# Designing a helical minibinder against Curtobacterium TraE

A binder for this site on TraE, a type IV conjugative transfer system protein from Curtobacterium, has to deal with greasy and charged surface side by side. Leucine, isoleucine and aromatic side chains lie along the target's helices and loops, interspersed with arginines and glutamates. The chemical problem is to cover the nonpolar parts without stranding the charges next to them.

Target sequence: MTDTTNTTATATATAPVPAYGPLQFNVTPAPLDPTFDALRELTRAQDRAREAEAVTARLMAEVERLRSEQIIDGADPRLERFWERAGRIADYADYCSEYDRMAEELNGPGRTREFEVSYDVTLTVPVTVTVSARDEDAADDVARDEIDEDTIVEAIRDSYTGDHTATYTGAARA

The starting design is a 73-residue minibinder that meets the target with two helices.

Starting sequence: SEEEREARAEGQRRLYRKMQKFLSKMEERMEREEERLEGGGDGEEIDEEDYEVLEELYEELKELFELVKELLA

Predicted structure:
């Protein structure tokens, strides 16, 4: 705020000529220090360069923001209403082939479709086998030989409780 | 880069063209159904009430597409 004294300078401050008058005979019409003016101009140029760089950075960020706002693929959430309406039209007018083609080409959402889903199913069925043996280890060996496909199928029919584990192995469009 | 910019522009043009093609085919379908309802007799199974529902959905879809076109411009 050293410029607050400018109010007293009623326009006569445009020429601080008497600052160093004796040193400036008739060879320099400007009594001001040229080196000081050059440093001020350099500082202004550097400030303008920094400001231009800042503006450029903001503009580049704005361009990148606008590019992220571009709709370039059908999965864009701003197209949800379009796809929903197109899907209803496809169902209503039996136009599903055209919808599916458009959705595949544009990476749009699919319609509800039938799938064949495959599982490996594991179930546990208790089996009791009565055998004659000398001890428990021998009984186990003998009993294992009695468990065959017929025994297992019969146990499933007679003893299976419905408990099972299903392991997903894949799905494909039907 | 210029390649990335062109690829994004191509994606937008492709999206526009495919959506427009869908709308155009739908409009052709609606013209056929309108003629059938006026006595054309092409064997389509859409009655007048269904046609009115379809027309309403189509007009809404056109409005949504116009908004998309503004975003693509």
């Amino acid at each position: 705020m050293t410029d607050t004294t400018n109010t007293t300078a009623t326009a006569t401050a445009t020429a601080p000529v008497p600052a160093y008058g004796p040193l400036q005979f008739n060879v320099t019409p400007a009594p001001l220090d040229p080196t000081f003016d050059a440093l001020r101009e350099l500082t202004r140029a550097q400030d303008r360069a920094r400001e231009a760089e800042a503006v450029t950075a903001r503009l580049m960020a704005e361009v990148e923001r606008l590019r992220s706002e571009q709709i370039i693929d059908g999965a864009d959430p701003r197209l949800e209403r379009f796809w929903e309406r197109a899907g209803r039209i496809a169902d209503y007018a039996d136009y599903c082939s055209e919808y599916d083609r458009m959705a595949e080409e544009l990476n749009g959402p699919g319609r509800t479709r039938e799938f064949e889903v495959s599982y490996d199913v594991t179930l546990t069925v208790p089996v009791t086998v009565t055998v004659s043996a000398r001890d428990e280890d021998a009984a186990d060996d003998v009993a294992r030989d009695e468990i065959d496909e017929d025994t297992i199928v019969e146990a499933i029919r007679d003893s299976y409780t419905g408990d099972h584990t299903a392991t997903y192995t894949g799905a494909a469009r039907a | 880069s210029e390649e990335e910019r062109e690829a994004r522009a191509e994606g937008q043009r492709r999206l526009y063209r495919k959506m427009q093609k869908f709308l155009s085919k739908m409009e052709e379908r609606m013209e056929r159904e309108e003629e059938r309802l006026e006595g054309g007799g092409d064997g389509e199974e859409i009655d007048e009430e269904d046609y009115e529902v379809l027309e309403e959905l189509y007009e809404e879809l056109k409005e949504l597409f116009e908004l998309v076109k503004e975003l693509l411009a």

All structures and outcomes here are computed, with each predicted complex assessed at its interface, and none is measured. Each variant is made from, and compared with, the best design up to that point, called the parent sequence. Changes always refer to binder residues.

## E60L

With E60L in helix 2, the design comes out far behind in the prediction. The parent's E60 lies against target R85 and forms a salt bridge with it, whereas the variant cannot be placed on the target with confidence. Leucine keeps some bulk but has no charge, so the likely cost is leaving the arginine without its partner.

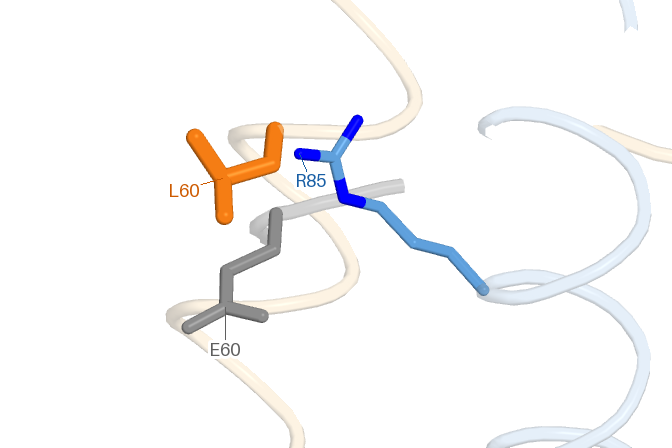
E60L is shown near target R85, with the old side chain in gray, the new one in orange and target residues in blue. The close-ups each come from a single predicted structure, whose polar contacts are dashed; the text follows the consensus of the predictions, so the two can differ.

## R8K+Q12N+L57Y

The calculation disfavors R8K+Q12N+L57Y. In the parent's helix 1, R8 rests on target R67 and I72, and Q12 on target Q70. In helix 2, L57 touches target I89. The changes shorten the two polar side chains and put an aromatic ring in place of the leucine. No reliable binding pose emerges, and the setback cannot be assigned to any one change.

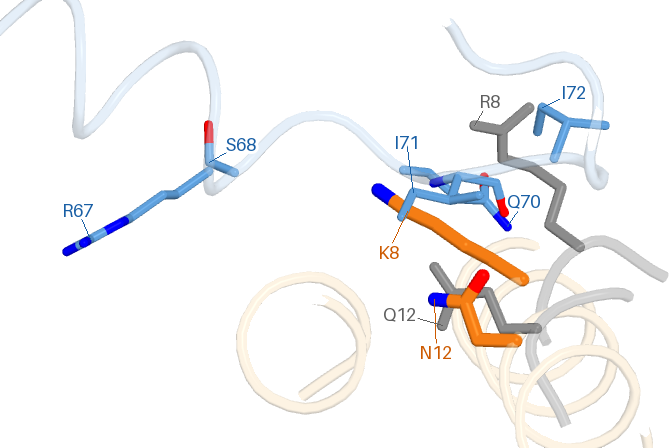
R8K and Q12N are shown with target R67, S68, Q70, I71 and I72.

## R8Y+E60Q+L71I

R8Y+E60Q+L71I is expected to be a weaker binder than the parent. Tyrosine replaces the arginine beside target R67 and I72, glutamine neutralizes the partner of target R85, and a branched isoleucine replaces the helix 2 leucine that meets target I71. The variant's placement is uncertain. Losing the charge at binder position 60 would fit the E60L result, although the other changes may contribute.

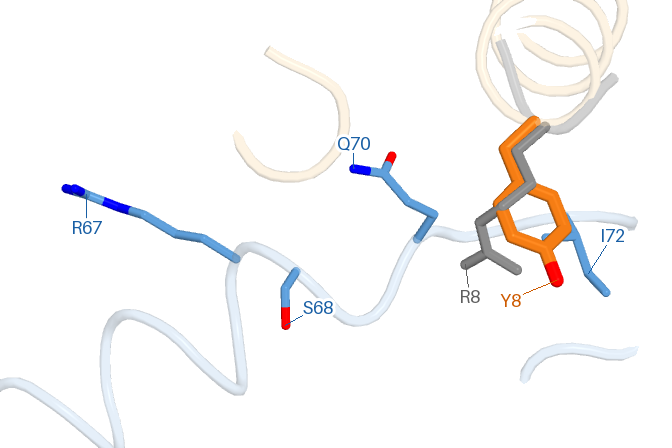
R8Y is shown with target R67, S68, Q70 and I72.

## R29K

R29K in helix 1 leaves the modelled interaction about as strong as before. The arginine touches target A93 and hydrogen-bonds to its backbone. Lysine gives up that bond but lies against both A93 and Y95 of the target.

Nearby, binder M26 reaches target A93 and binder L57 reaches target Y92, while binder K25 loses its backbone hydrogen bond to target Y95 and its contact with E98. These gains and losses appear to balance, and the parent sequence keeps R29.

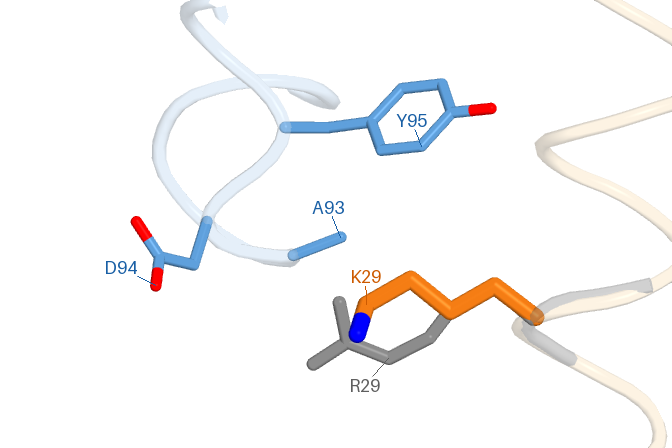
R29K is shown beside target A93, D94 and Y95.

## F22Y+D50S+V53I

The modelled interaction gets much weaker with F22Y+D50S+V53I. The parent's F22, in helix 1, sits against target A86, E98 and M102. In helix 2, D50 and V53 both touch target Y92, with D50 also hydrogen-bonding to it. The variant has no dependable pose. A hydroxyl added to the ring at position 22 may be hard to accommodate, and serine may be too short to replace the aspartate, but these effects are not separated.

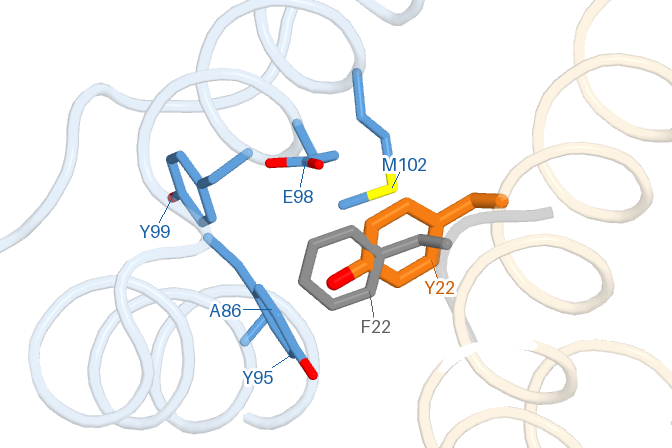
F22Y is shown among target A86, Y95, E98, Y99 and M102.

## L15Q+D50I+L54S

L15Q+D50I+L54S falls far behind in the prediction. Binder L15, in helix 1, lies against target I71, D73 and L106, and binder L54, in helix 2, against target I89 and A93. Both leucines become polar, while isoleucine at position 50 cannot make the aspartate's hydrogen bond to target Y92. The complex is no longer modelled with confidence, plausibly because the changes remove nonpolar cover and a polar contact together.

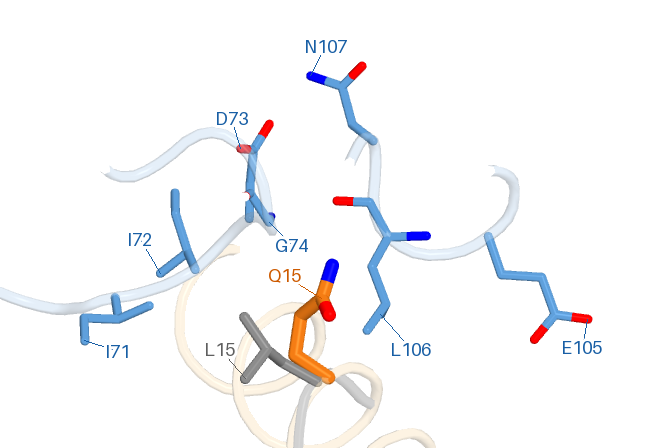
L15Q is overlaid on the earlier design's pose, with target I71, I72, D73, G74, E105, L106 and N107.

## R14Y

R14Y in helix 1 comes out far ahead in the prediction. The arginine hydrogen-bonds to the backbone of target E105. Tyrosine also hydrogen-bonds to E105 and additionally rests against target L106. A ring tipped with a hydroxyl seems well suited to a spot where a leucine adjoins a glutamate.

The binder also shifts on the target. Its M19 now reaches target L106, its L23 meets F82, and its L57 meets Y92. Binder K25 loses its backbone hydrogen bond to target Y95 and its contact with E98, and binder D50 stops lying against target Y92. Some of the benefit may therefore come from the new seating. R14Y is carried forward into the parent sequence.

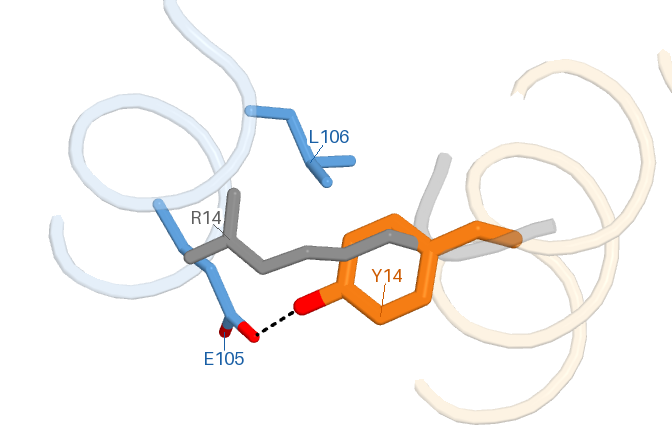
R14Y is shown next to target E105 and L106.

## E4F+M19D+L72M

The calculation strongly disfavors E4F+M19D+L72M. In the new parent, E4 in helix 1 forms a salt bridge with target R67, and L72 in helix 2 touches target I71. Binder M19 sits among target L79, F82, W83 and L106. The variant finds no convincing pose. Burying an aspartate in that hydrophobic cluster is a likely penalty, though the loss of the E4 charge and the swap at position 72 could also matter.

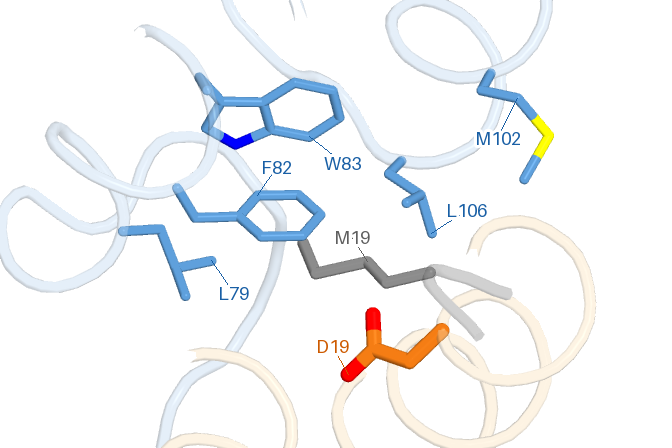
M19D is shown with target L79, F82, W83, M102 and L106.

## V53K

V53K in helix 2 makes essentially no difference to the prediction. Valine and lysine both lie against target Y92. The hydrocarbon stretch of lysine can presumably stand in for valine while its charged tip stays in solvent. The parent sequence retains V53.

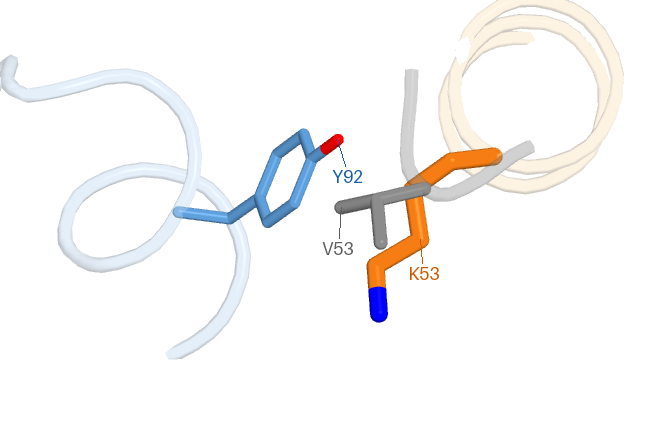
V53K is shown beside target Y92.

## K25M

K25M in helix 1 is expected to be a much weaker binder. Lysine touches target Y95, and methionine touches both Y95 and E98. Binder L15 gains contact with target L79, and binder D50 gains hydrogen bonding to target Y92. However, binder Y14 loses its hydrogen bond to target E105, binder K18 no longer lies against E105, and binder Q12 leaves target I71.

The local contacts do not explain so large a drop. The disturbance around target E105, or the removal of a positive charge near target E98, may be responsible.

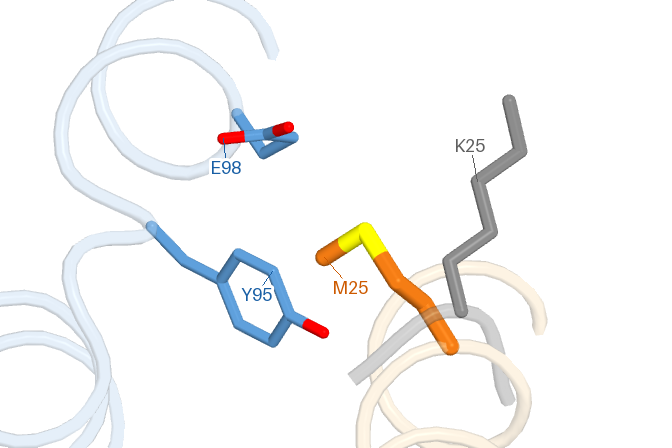
K25M is shown with target Y95 and E98.

## F22Y+R29Y+L72N

F22Y+R29Y+L72N lands well behind the parent in the prediction, by a large margin. The parent's F22 now sits among target Y95, E98, Y99 and M102. Tyrosine keeps the last three but trades Y95 for A86, hydrogen-bonding to its backbone. Binder Y29 touches target A93 and Y95 without the arginine's hydrogen bond to the A93 backbone, and binder N72 puts a polar amide against target I71.

The pose moves. Binder D50, L54 and L61 pick up target Y92, I89 and F82, respectively. Meanwhile, binder Q12 loses target I71, M19 loses W83, and Y14 loses its hydrogen bond to E105. The new contacts apparently fail to compensate for the disruption along helix 1, though no single change can be blamed.

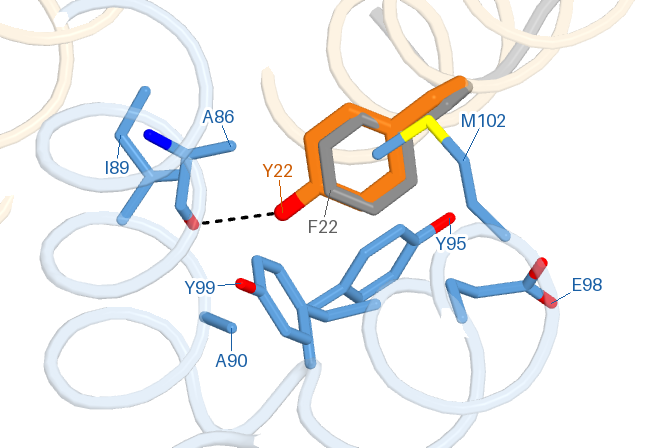
F22Y is shown with target A86, I89, A90, Y95, E98, Y99 and M102.

## R5H+F22Y+E60L

With R5H+F22Y+E60L, the modelled interaction weakens sharply. Binder R5, in helix 1, only grazes target L66, whereas F22 is well surrounded and E60 forms a salt bridge with target R88 in this parent. The variant's position on the target is unresolved. E60L was costly alone in the starting design and may be again here, with the hydroxyl at position 22 possibly adding to the cost.

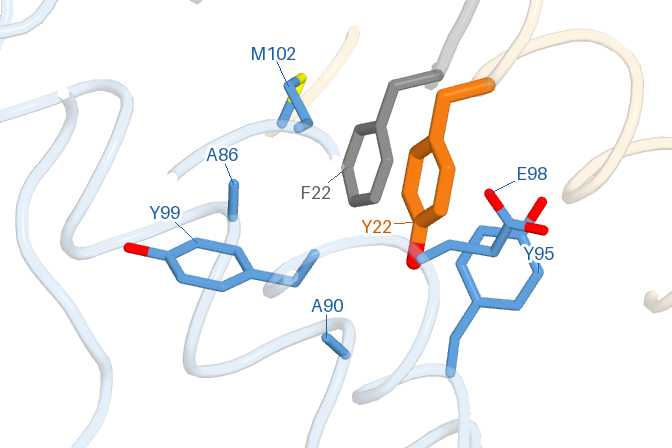
F22Y is overlaid on the earlier design's pose, with target A86, A90, Y95, E98, Y99 and M102.

## L15I

L15I is heavily disfavored by the calculation. Leucine contacts target I71, I72, D73 and L106, and isoleucine keeps all but I72. Binder L54 gains target A93, and binder L61 gains target F82 and R85. Lost are the hydrogen bond from binder Y14 to target E105, the contact of binder L23 with target F82, and the salt bridge from binder E60 to target R88.

The two side chains have the same size and similar hydrophobicity, so shape is the probable cause. Isoleucine branches closer to the backbone, which may alter how the helix settles onto the target.

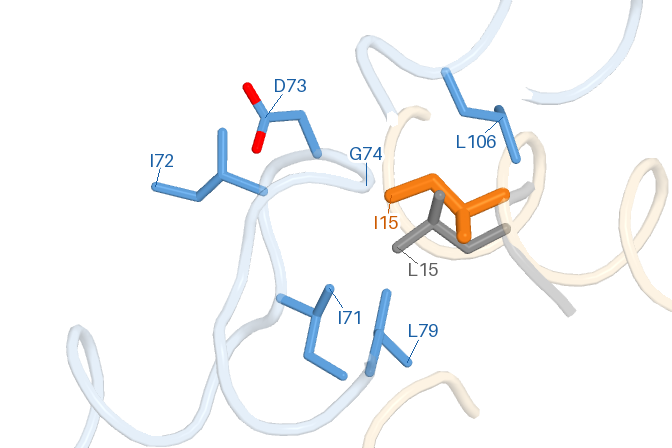
L15I is shown with target I71, I72, D73, G74, L79 and L106.

## R8Y+L15R+E63Q

The prediction puts R8Y+L15R+E63Q far behind. The parent's R8 touches target R67 and I72 and hydrogen-bonds to the R67 backbone, despite the closeness of two positive charges. Tyrosine removes that repulsion, but arginine at position 15 brings a charge into a largely nonpolar site. E63Q, in helix 2, also neutralizes a salt bridge partner of target R85. With no trustworthy pose, these effects cannot be disentangled.

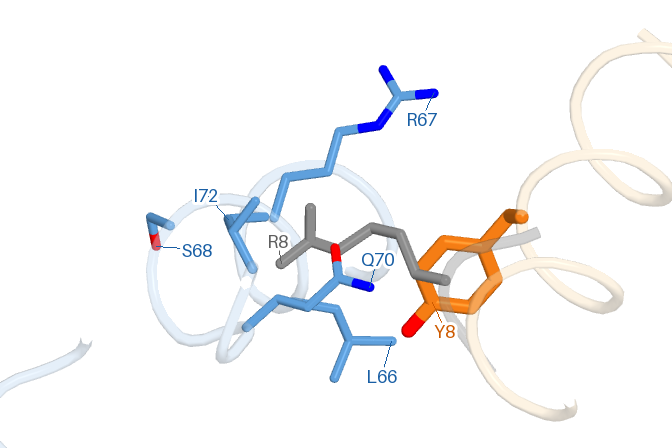
R8Y is shown with target L66, R67, S68, Q70 and I72.

## R8D+L15F+E60L

R8D+L15F+E60L is predicted to bind much more weakly. Aspartate at position 8 could in principle complement target R67, but it is far shorter than arginine. Phenylalanine may crowd the space that binder L15 fills by target I71 and L106, and leucine at position 60 cannot pair with target R88. No binding mode is confidently predicted, so each explanation remains tentative.

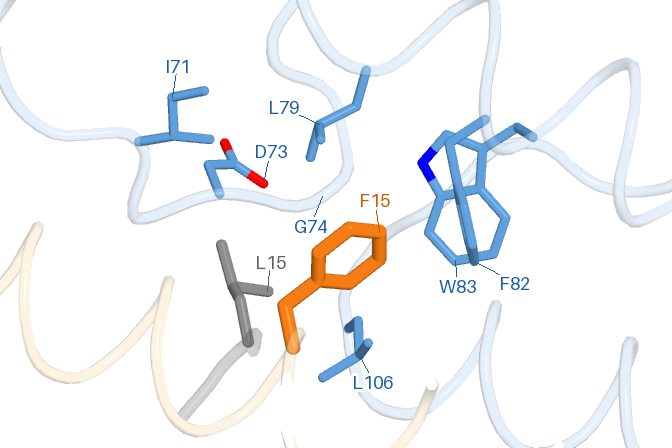
L15F is overlaid on the earlier design's pose, with target I71, D73, G74, L79, F82, W83 and L106.

## R8K+L54A+L57Y

The modelled interaction gets stronger with R8K+L54A+L57Y. Binder K8 lies against target Q70 and I72, giving up both the arginine's hydrogen bond to R67 and its close approach to that like charge. The parent's L54 has no consistent target contact, and A54 only brushes target Y92. Binder Y57 covers target I89 and Y92, as the leucine does, but with a broader aromatic surface.

Elsewhere, binder A9 gains a backbone hydrogen bond to target Q70, and binder M30 reaches target I89 and Y92, while binder Q12 loses its nonpolar contact with target I71. Reduced repulsion and better cover around Y92 are both plausible benefits.

R8K and L57Y were disfavored when combined with Q12N in the starting design. Here Q12 is retained, Y14 is present and the small A54 may leave room for the new ring, so context seems to matter. All three changes are carried forward, with none credited individually.

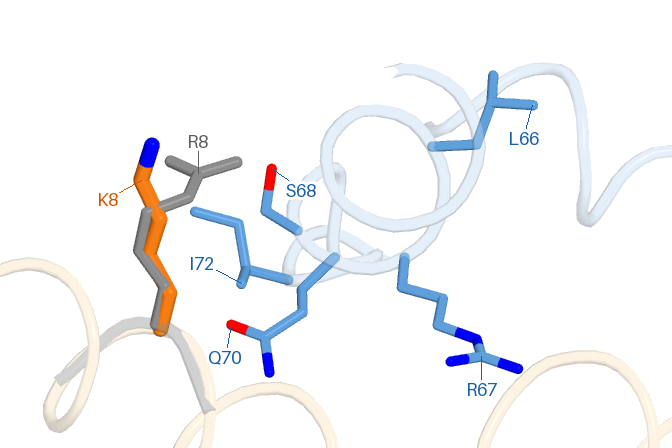
R8K is shown with target L66, R67, S68, Q70 and I72.

## The resulting design

The best design overall is R8K+R14Y+L54A+L57Y. It comes out far ahead of the starting design in the prediction, and its interface is modelled with confidence.

Final sequence: SEEEREAKAEGQRYLYRKMQKFLSKMEERMEREEERLEGGGDGEEIDEEDYEVAEEYYEELKELFELVKELLA

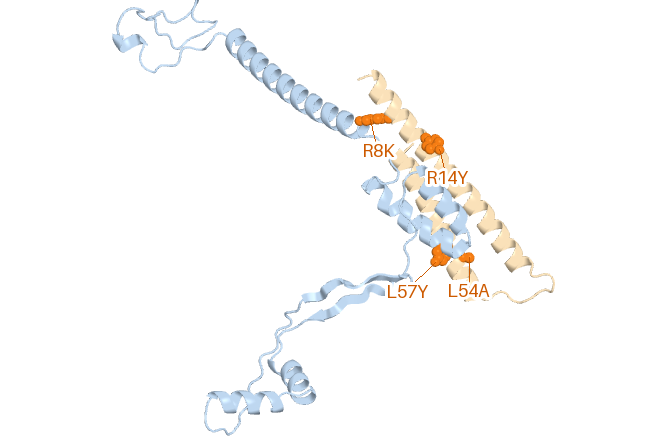
The whole final complex is shown with the target in pale blue, the binder in pale orange and the side chains that differ from the start as orange spheres.

## What this target wants from a binder

In helix 1, the predictions favor tyrosine at position 14, where it can hydrogen-bond to target E105 and cover L106, while binder K18 forms a salt bridge with E105. They favor leucine at position 15, where even isoleucine is costly, and lysine over methionine at position 25. Binder M19 and F22 fill the hydrophobic stretch formed by target L79, F82, W83, Y99 and M102. Every variant with an added hydroxyl or charge at these two positions falls behind, although always alongside other changes.

In helix 2, the predictions favor glutamate at position 60, which together with binder E63 faces target R85 and R88. Binder M26, M30 and Y57 cover the patch around target I89 and Y92, and binder L64, L67 and V68 meet target F82. The support for K8, A54 and Y57 applies to them as a set. Positions 29 and 53 each accept lysine with no clear gain.

The calculations argue against removing the charge at position 60, reshaping L15, or putting polar groups into the hydrophobic center. They also caution against judging a change by its local contacts alone, since several disfavored variants add contacts while losing the hydrogen bond between binder Y14 and target E105.